# Substitutions in a minibinder against NADPH-dependent 7-cyano-7-deazaguanine reductase

The target was NADPH-dependent 7-cyano-7-deazaguanine reductase from Wolinella succinogenes.

Target sequence: MRYGEMEVKNFNPEEIEVWPNRNDRHYTIKITLPEFSCLCPRSGYPDYATVYIEYVPSSLVVELKAIKLYINSFRDRHVSHEDSANEIYDLLYKKLSPKELYLKMDFNPRGNVHTIIEIDSKKN

Starting binder sequence: GGEEERRRRYEYMEDLLEIAEDRLYLALRDLRFLQERIESGEFPEEEYDYYYGRAKYVKRHIWRARQRLDRFIEEIRRQ

Predicted structure:
Amino acid sequence: MRYGEMEVKNFNPEEIEVWPNRNDRHYTIKITLPEFSCLCPRSGYPDYATVYIEYVPSSLVVELKAIKLYINSFRDRHVSHEDSANEIYDLLYKKLSPKELYLKMDFNPRGNVHTIIEIDSKKN
Amino acid sequence: GGEEERRRRYEYMEDLLEIAEDRLYLALRDLRFLQERIESGEFPEEEYDYYYGRAKYVKRHIWRARQRLDRFIEEIRRQ
Repeated sequence: MRYGEMEVKNFNPEEIEVWPNRNDRHYTIKITLPEFSCLCPRSGYPDYATVYIEYVPSSLVVELKAIKLYINSFRDRHVSHEDSANEIYDLLYKKLSPKELYLKMDFNPRGNVHTIIEIDSKKN
Repeated sequence: GGEEERRRRYEYMEDLLEIAEDRLYLALRDLRFLQERIESGEFPEEEYDYYYGRAKYVKRHIWRARQRLDRFIEEIRRQ
């Protein structure tokens, strides 16, 4: 796999497009991305999750196609449920500087285990 | 106007193809996973429920890709 396929698929998360928030009232933006996927770091088994993002914007809002592309960039990554959730949270917090940020990742069950990761800026 | 509508129509058609490609990518990744499990000899019966579910998801991805291509074909015929 030479130039284009790997380079095109190597999304740079620091380049997630954001737009000015032109509204001065308090409001919450809720985004649901139902088809997050990654690979188990030990076994390589595909994992699927629904990503729920809720934030109260300050000056910036995220462009929806950009967040979709970012989420899709995890598909071939070997990463734990906990690490993927924390990585996504940290990046969104950095890029958006929101008044509030909440992230939930609801992973599909495997072997009678159901993992849900929640990270909430109001509790940190 | 006409330019604005043509731009929106092209964007819609492009989105249909992007979604179809997206579904086929996941279908192929998961299909290869199943193939590798069988070829490696690490295909334990206690994980058959997972493999069954994964195979059904491969089918679902293919079906969703087909739906997007059907809409793409329909849109071209409206020209």

All structures and outcomes were computed predictions; none was measured experimentally.

## 1. Position 18

Binder glutamate 18, which formed a salt bridge with target Lys65, was changed to glutamine. Against the starting design, predicted binding was judged slightly better, and this mutant became the current lead. Gln18 only grazed target Gly4, so the contacts did not explain the gain.

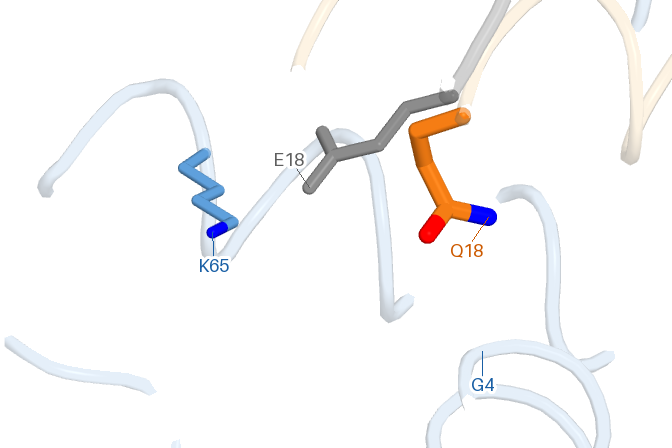
Glutamate 18 to glutamine, with the old side chain gray, the new one orange, and target Gly4 and Lys65 blue. Each close-up shows one of several predicted models, with close polar atoms joined by dashes; the text counts only contacts that most of the models share.

## 2. Position 33

Phenylalanine 33 to valine removed a first-helix ring that rested against target Tyr45 and Pro46. The prediction was a large loss of binding, and the substitution was dropped. No reliable pose emerged; valine was probably too short to cover this patch.

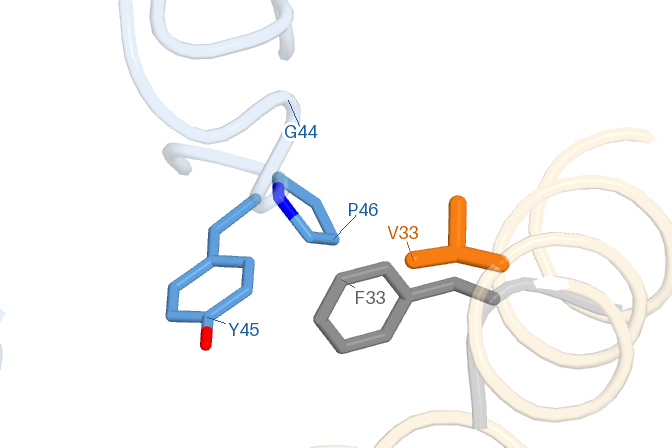
Phenylalanine 33 to valine, with target Gly44, Tyr45 and Pro46.

## 3. Position 57

Tyrosine 57 to arginine replaced a second-helix residue that contacted target Tyr48 and hydrogen-bonded to Asn108. Modelled stability was essentially unaffected, and the current lead stood. Arg57 still lay against target Tyr48, suggesting that the lost hydrogen bond mattered little.

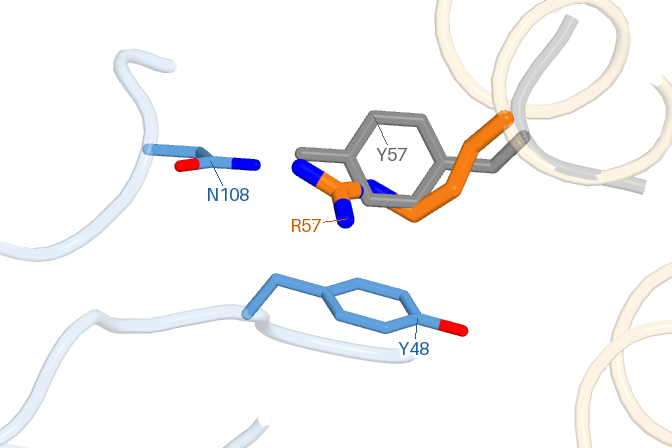
Tyrosine 57 to arginine, with target Tyr48 and Asn108.

## 4. Positions 18, 54 and 57

This mutant combined glutamine 18 to glutamate, arginine 54 to leucine and tyrosine 57 to arginine. The old residues had touched, respectively, target Gly4 (faintly), Pro46 and Tyr48, and Tyr48 and Asn108. Predicted affinity rose, and all three substitutions were carried forward.

Glu18 regained its bridge to target Lys65, Leu54 met target Pro46, and Arg57 paired with target Glu35 while retaining the Tyr48 contact. Leucine may suit the nonpolar proline ring, but its contribution was not isolated.

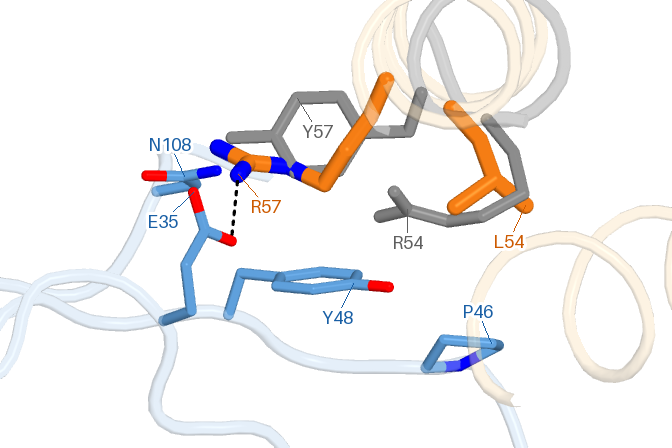
Tyrosine 57 to arginine and arginine 54 to leucine, with target Glu35, Pro46, Tyr48 and Asn108.

## 5. Positions 22, 23 and 30

Aspartate 22 to asparagine and arginine 23 to tyrosine replaced salt-bridge partners of target Arg75 and Glu35, while aspartate 30 to asparagine altered a contact with target Pro46 and Tyr48. Computed binding was judged equivalent to that of the current lead, which was retained. Asn22 and Asn30 hydrogen-bonded to target Arg75 and Tyr48, respectively, and Tyr23 leaned on target Glu35. New salt bridges to target Lys65 and Lys68 may have offset those lost.

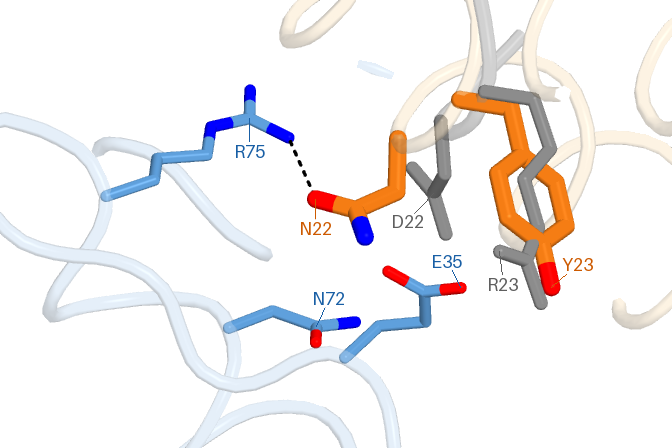
Aspartate 22 to asparagine and arginine 23 to tyrosine, with target Glu35, Asn72 and Arg75.

## 6. Position 30

Aspartate 30 to tyrosine enlarged a residue that sat against target Pro46 and hydrogen-bonded to Tyr48. The predicted result was a severe loss of binding, and the mutant was discarded. The binder could not be placed with confidence. Since asparagine had been tolerated, bulk was a likelier cause than loss of charge.

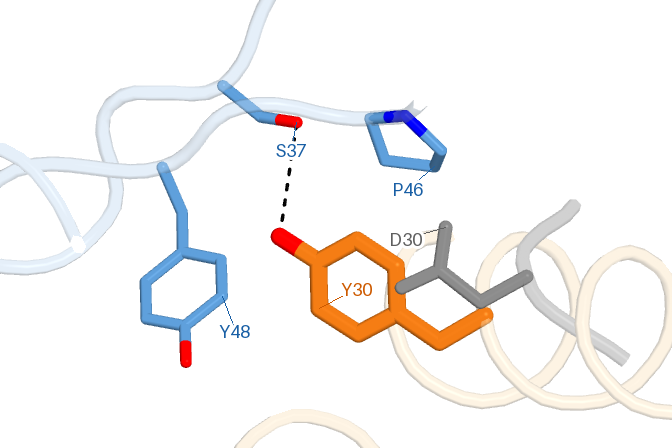
Aspartate 30 to tyrosine, with target Ser37, Pro46 and Tyr48.

## 7. Positions 33, 47 and 54

Phenylalanine 33 to valine was combined with glutamate 47 to methionine and leucine 54 to tyrosine. Phe33 had covered target Tyr45 and Pro46, Leu54 shared that proline, and Glu47 brushed target Tyr45 and Arg110. The modelled complex was greatly destabilized, and nothing was kept. There was no dependable pose, although Val33, damaging on its own earlier, may have sufficed to cause the loss.

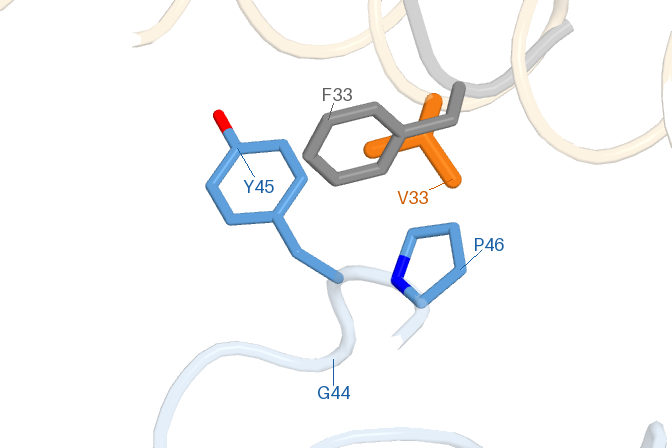
Phenylalanine 33 to valine, beside target Gly44, Tyr45 and Pro46.

## 8. Position 22

Aspartate 22 to glutamate lengthened the side chain paired with target Arg75. Predicted affinity rose slightly, giving a new current lead. In this model Glu22 hydrogen-bonded to target Asn72 instead, and binder Glu21 reached the backbone of target Gly4. The extra length may have allowed a small adjustment of the helix.

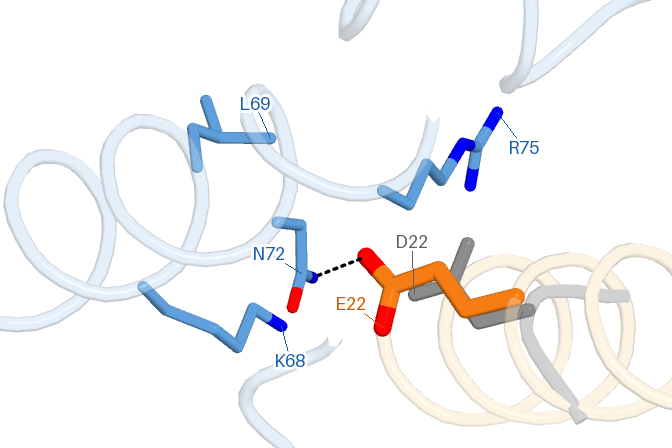
Aspartate 22 to glutamate, with target Lys68, Leu69, Asn72 and Arg75.

## 9. Positions 21 and 23

Glutamate 21 to tyrosine replaced a contact with target Tyr3 and Gly4, and arginine 23 to tyrosine replaced a salt-bridge partner of target Glu35. Against the current lead, predicted binding was judged slightly better, and both were adopted. Tyr21 packed against and hydrogen-bonded to target Glu5, while Tyr23 lay on target Glu35, now also engaged by binder His61. Either ring could have helped.

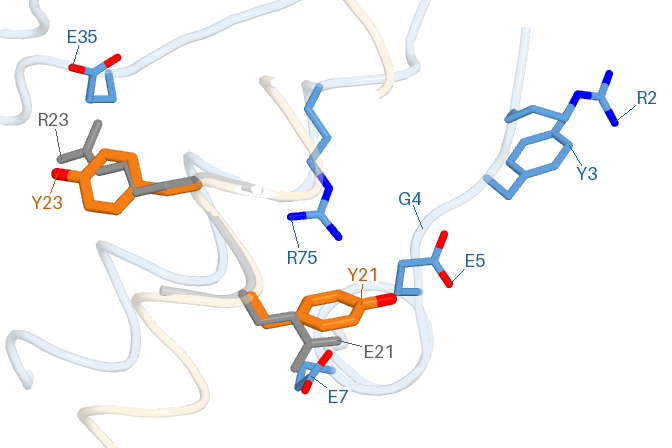
Glutamate 21 to tyrosine and arginine 23 to tyrosine, with target residues including Tyr3, Gly4, Glu5 and Glu35.

## 10. Position 19

Isoleucine 19 to aspartate put a charge where the binder had scarcely reached target Lys68. The prediction was a small gain in binding, and the substitution was kept. Asp19 formed a salt bridge with that lysine, plausibly a better match for its positive charge than a hydrocarbon side chain.

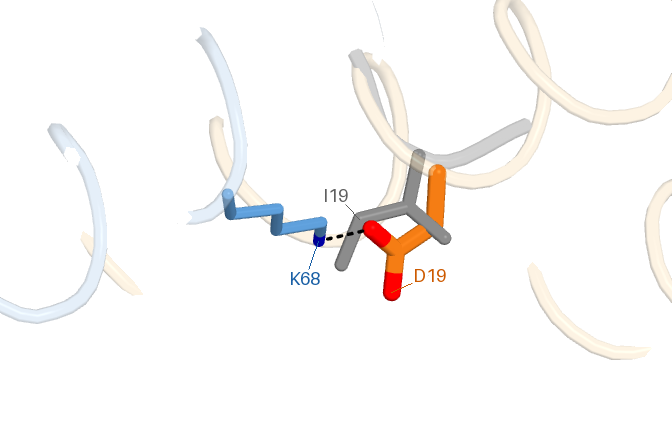
Isoleucine 19 to aspartate, with target Lys68.

## 11. Position 18

Glutamate 18 to leucine removed a carboxylate paired with target Lys65. The modelled complex was about as stable as before, and Glu18 stayed. Leu18 nestled against target Tyr3, Gly4 and Leu69, apparently trading a charge pair for packing of similar value.

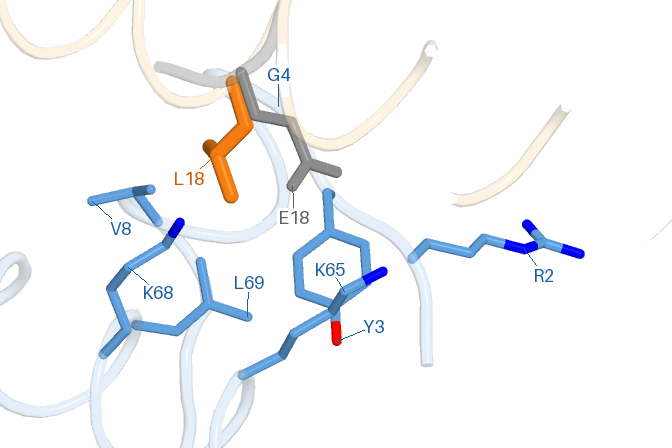
Glutamate 18 to leucine, with target residues including Tyr3, Gly4, Lys65 and Leu69.

## 12. Positions 18, 22 and 47

Glutamate 18 to aspartate, glutamate 22 to tyrosine and glutamate 47 to methionine altered residues that, in the current lead, formed salt bridges with target Lys65, Arg75 and Arg110, respectively. Predicted affinity stayed about the same, and none was adopted. Asp18 kept its bridge, and Met47 rested on target Tyr45. Tyr22 contacted target Asn72 and Arg75 and hydrogen-bonded to the Glu35 backbone, perhaps compensating for the lost charge pairs.

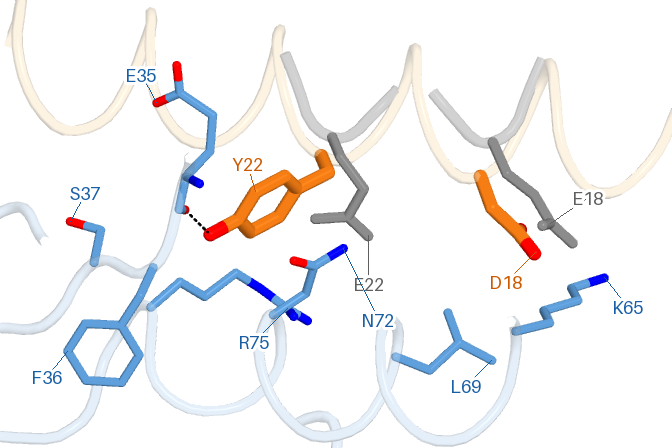
Glutamate 22 to tyrosine and glutamate 18 to aspartate, with target residues including Glu35, Lys65, Asn72 and Arg75.

## 13. Positions 21, 29 and 57

This mutant carried tyrosine 21 to asparagine, arginine 29 to methionine and arginine 57 to glutamate. Tyr21 had touched target Gly4 and Glu5; Arg29 had hydrogen-bonded to target Ser37, Tyr48 and the Arg75 backbone; Arg57 had paired with target Glu35. Computed binding was judged far worse, and the current lead remained.

No trustworthy pose was obtained. Losing the Arg29 hydrogen bonds and placing an acid near target Glu35 were both plausible causes, but the three substitutions could not be separated.

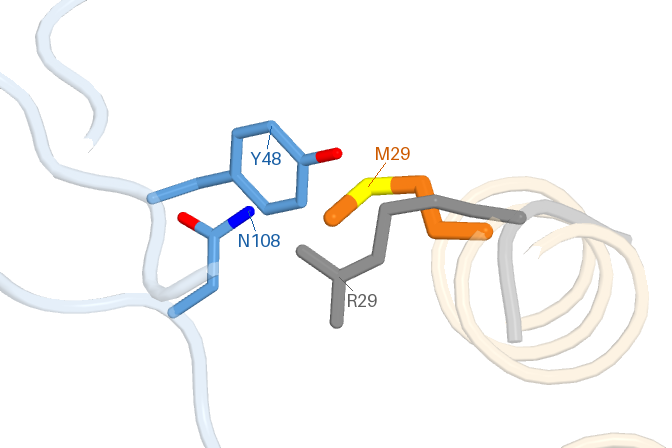
Arginine 29 to methionine, with the old binder laid onto the new pose, and target Tyr48 and Asn108.

## 14. Position 51

Tyrosine 51 to methionine replaced a second-helix residue that packed against and hydrogen-bonded to target Tyr45. The prediction was a loss of binding, so Tyr51 was retained. Met51 preserved the packing but not the hydrogen bond, and binder Glu47 lost its bridge to target Arg110; either change may have contributed.

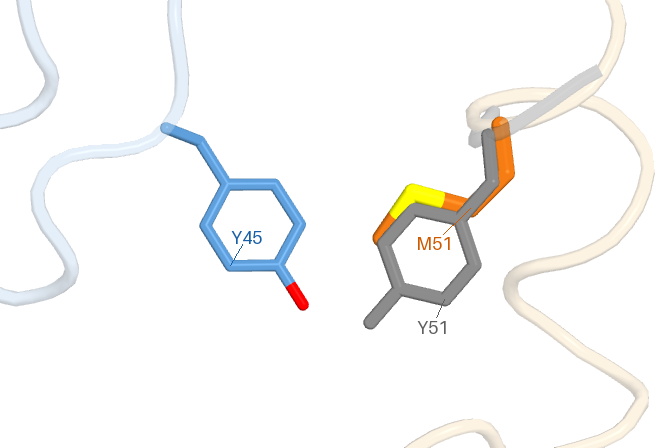
Tyrosine 51 to methionine, with target Tyr45.

## 15. Positions 14 and 21

Glutamate 14 to tyrosine altered a contact with target Met1 and Tyr3, and tyrosine 21 to histidine altered one with target Gly4 and Glu5. Modelled stability was little affected, and neither was kept. Tyr14 lay on target Gly4, whereas His21 had no consistent partner. New packing of binder Tyr10 against target Met1 and Tyr3 may have compensated.

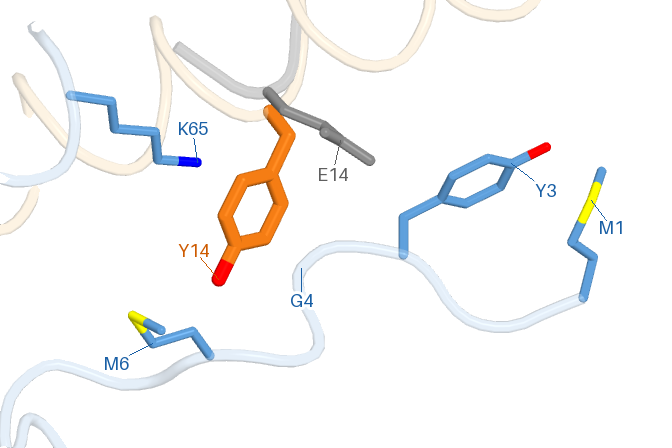
Glutamate 14 to tyrosine, with target residues including Met1, Tyr3 and Gly4.

## The final design and the target's preferences

Mutant 10 was the best overall, with predicted binding far better than the start and an interface modelled with moderate confidence. It differed from the start by Asp19, Tyr21, Glu22, Tyr23, Leu54 and Arg57.

Final binder sequence: GGEEERRRRYEYMEDLLEDAYEYLYLALRDLRFLQERIESGEFPEEEYDYYYGLAKRVKRHIWRARQRLDRFIEEIRRQ

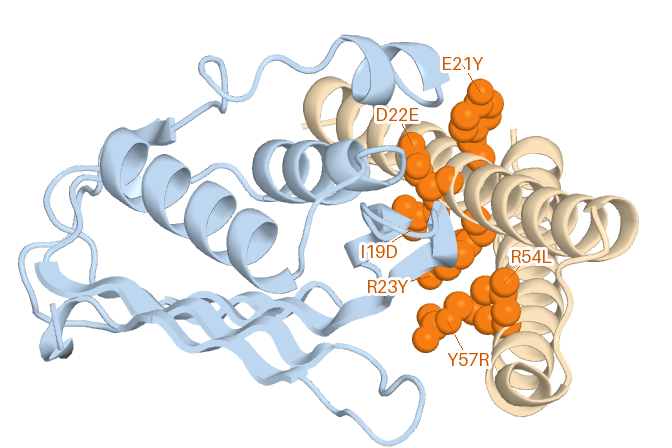
The final complex, with the target pale blue, the binder pale orange, and side chains that differ from the start as orange spheres.

The predictions favored a close fit around target Tyr45, Pro46 and Tyr48. On the binder, this meant an aromatic ring at 33, a small polar residue at 30 and a hydrogen-bonding tyrosine at 51. Arg29, Leu54 and Arg57 were also favored, though only on evidence from combined substitutions.

Smaller predicted gains came with acids at binder positions 19 and 22, facing target Lys68 and Arg75, and with tyrosines at 21 and 23 together. Position 18 accepted acidic, neutral polar and nonpolar side chains. The models argued against shrinking Phe33, putting a bulky ring at 30, exchanging Tyr51 for methionine, or replacing Tyr21 and Arg29 while reversing the charge at 57.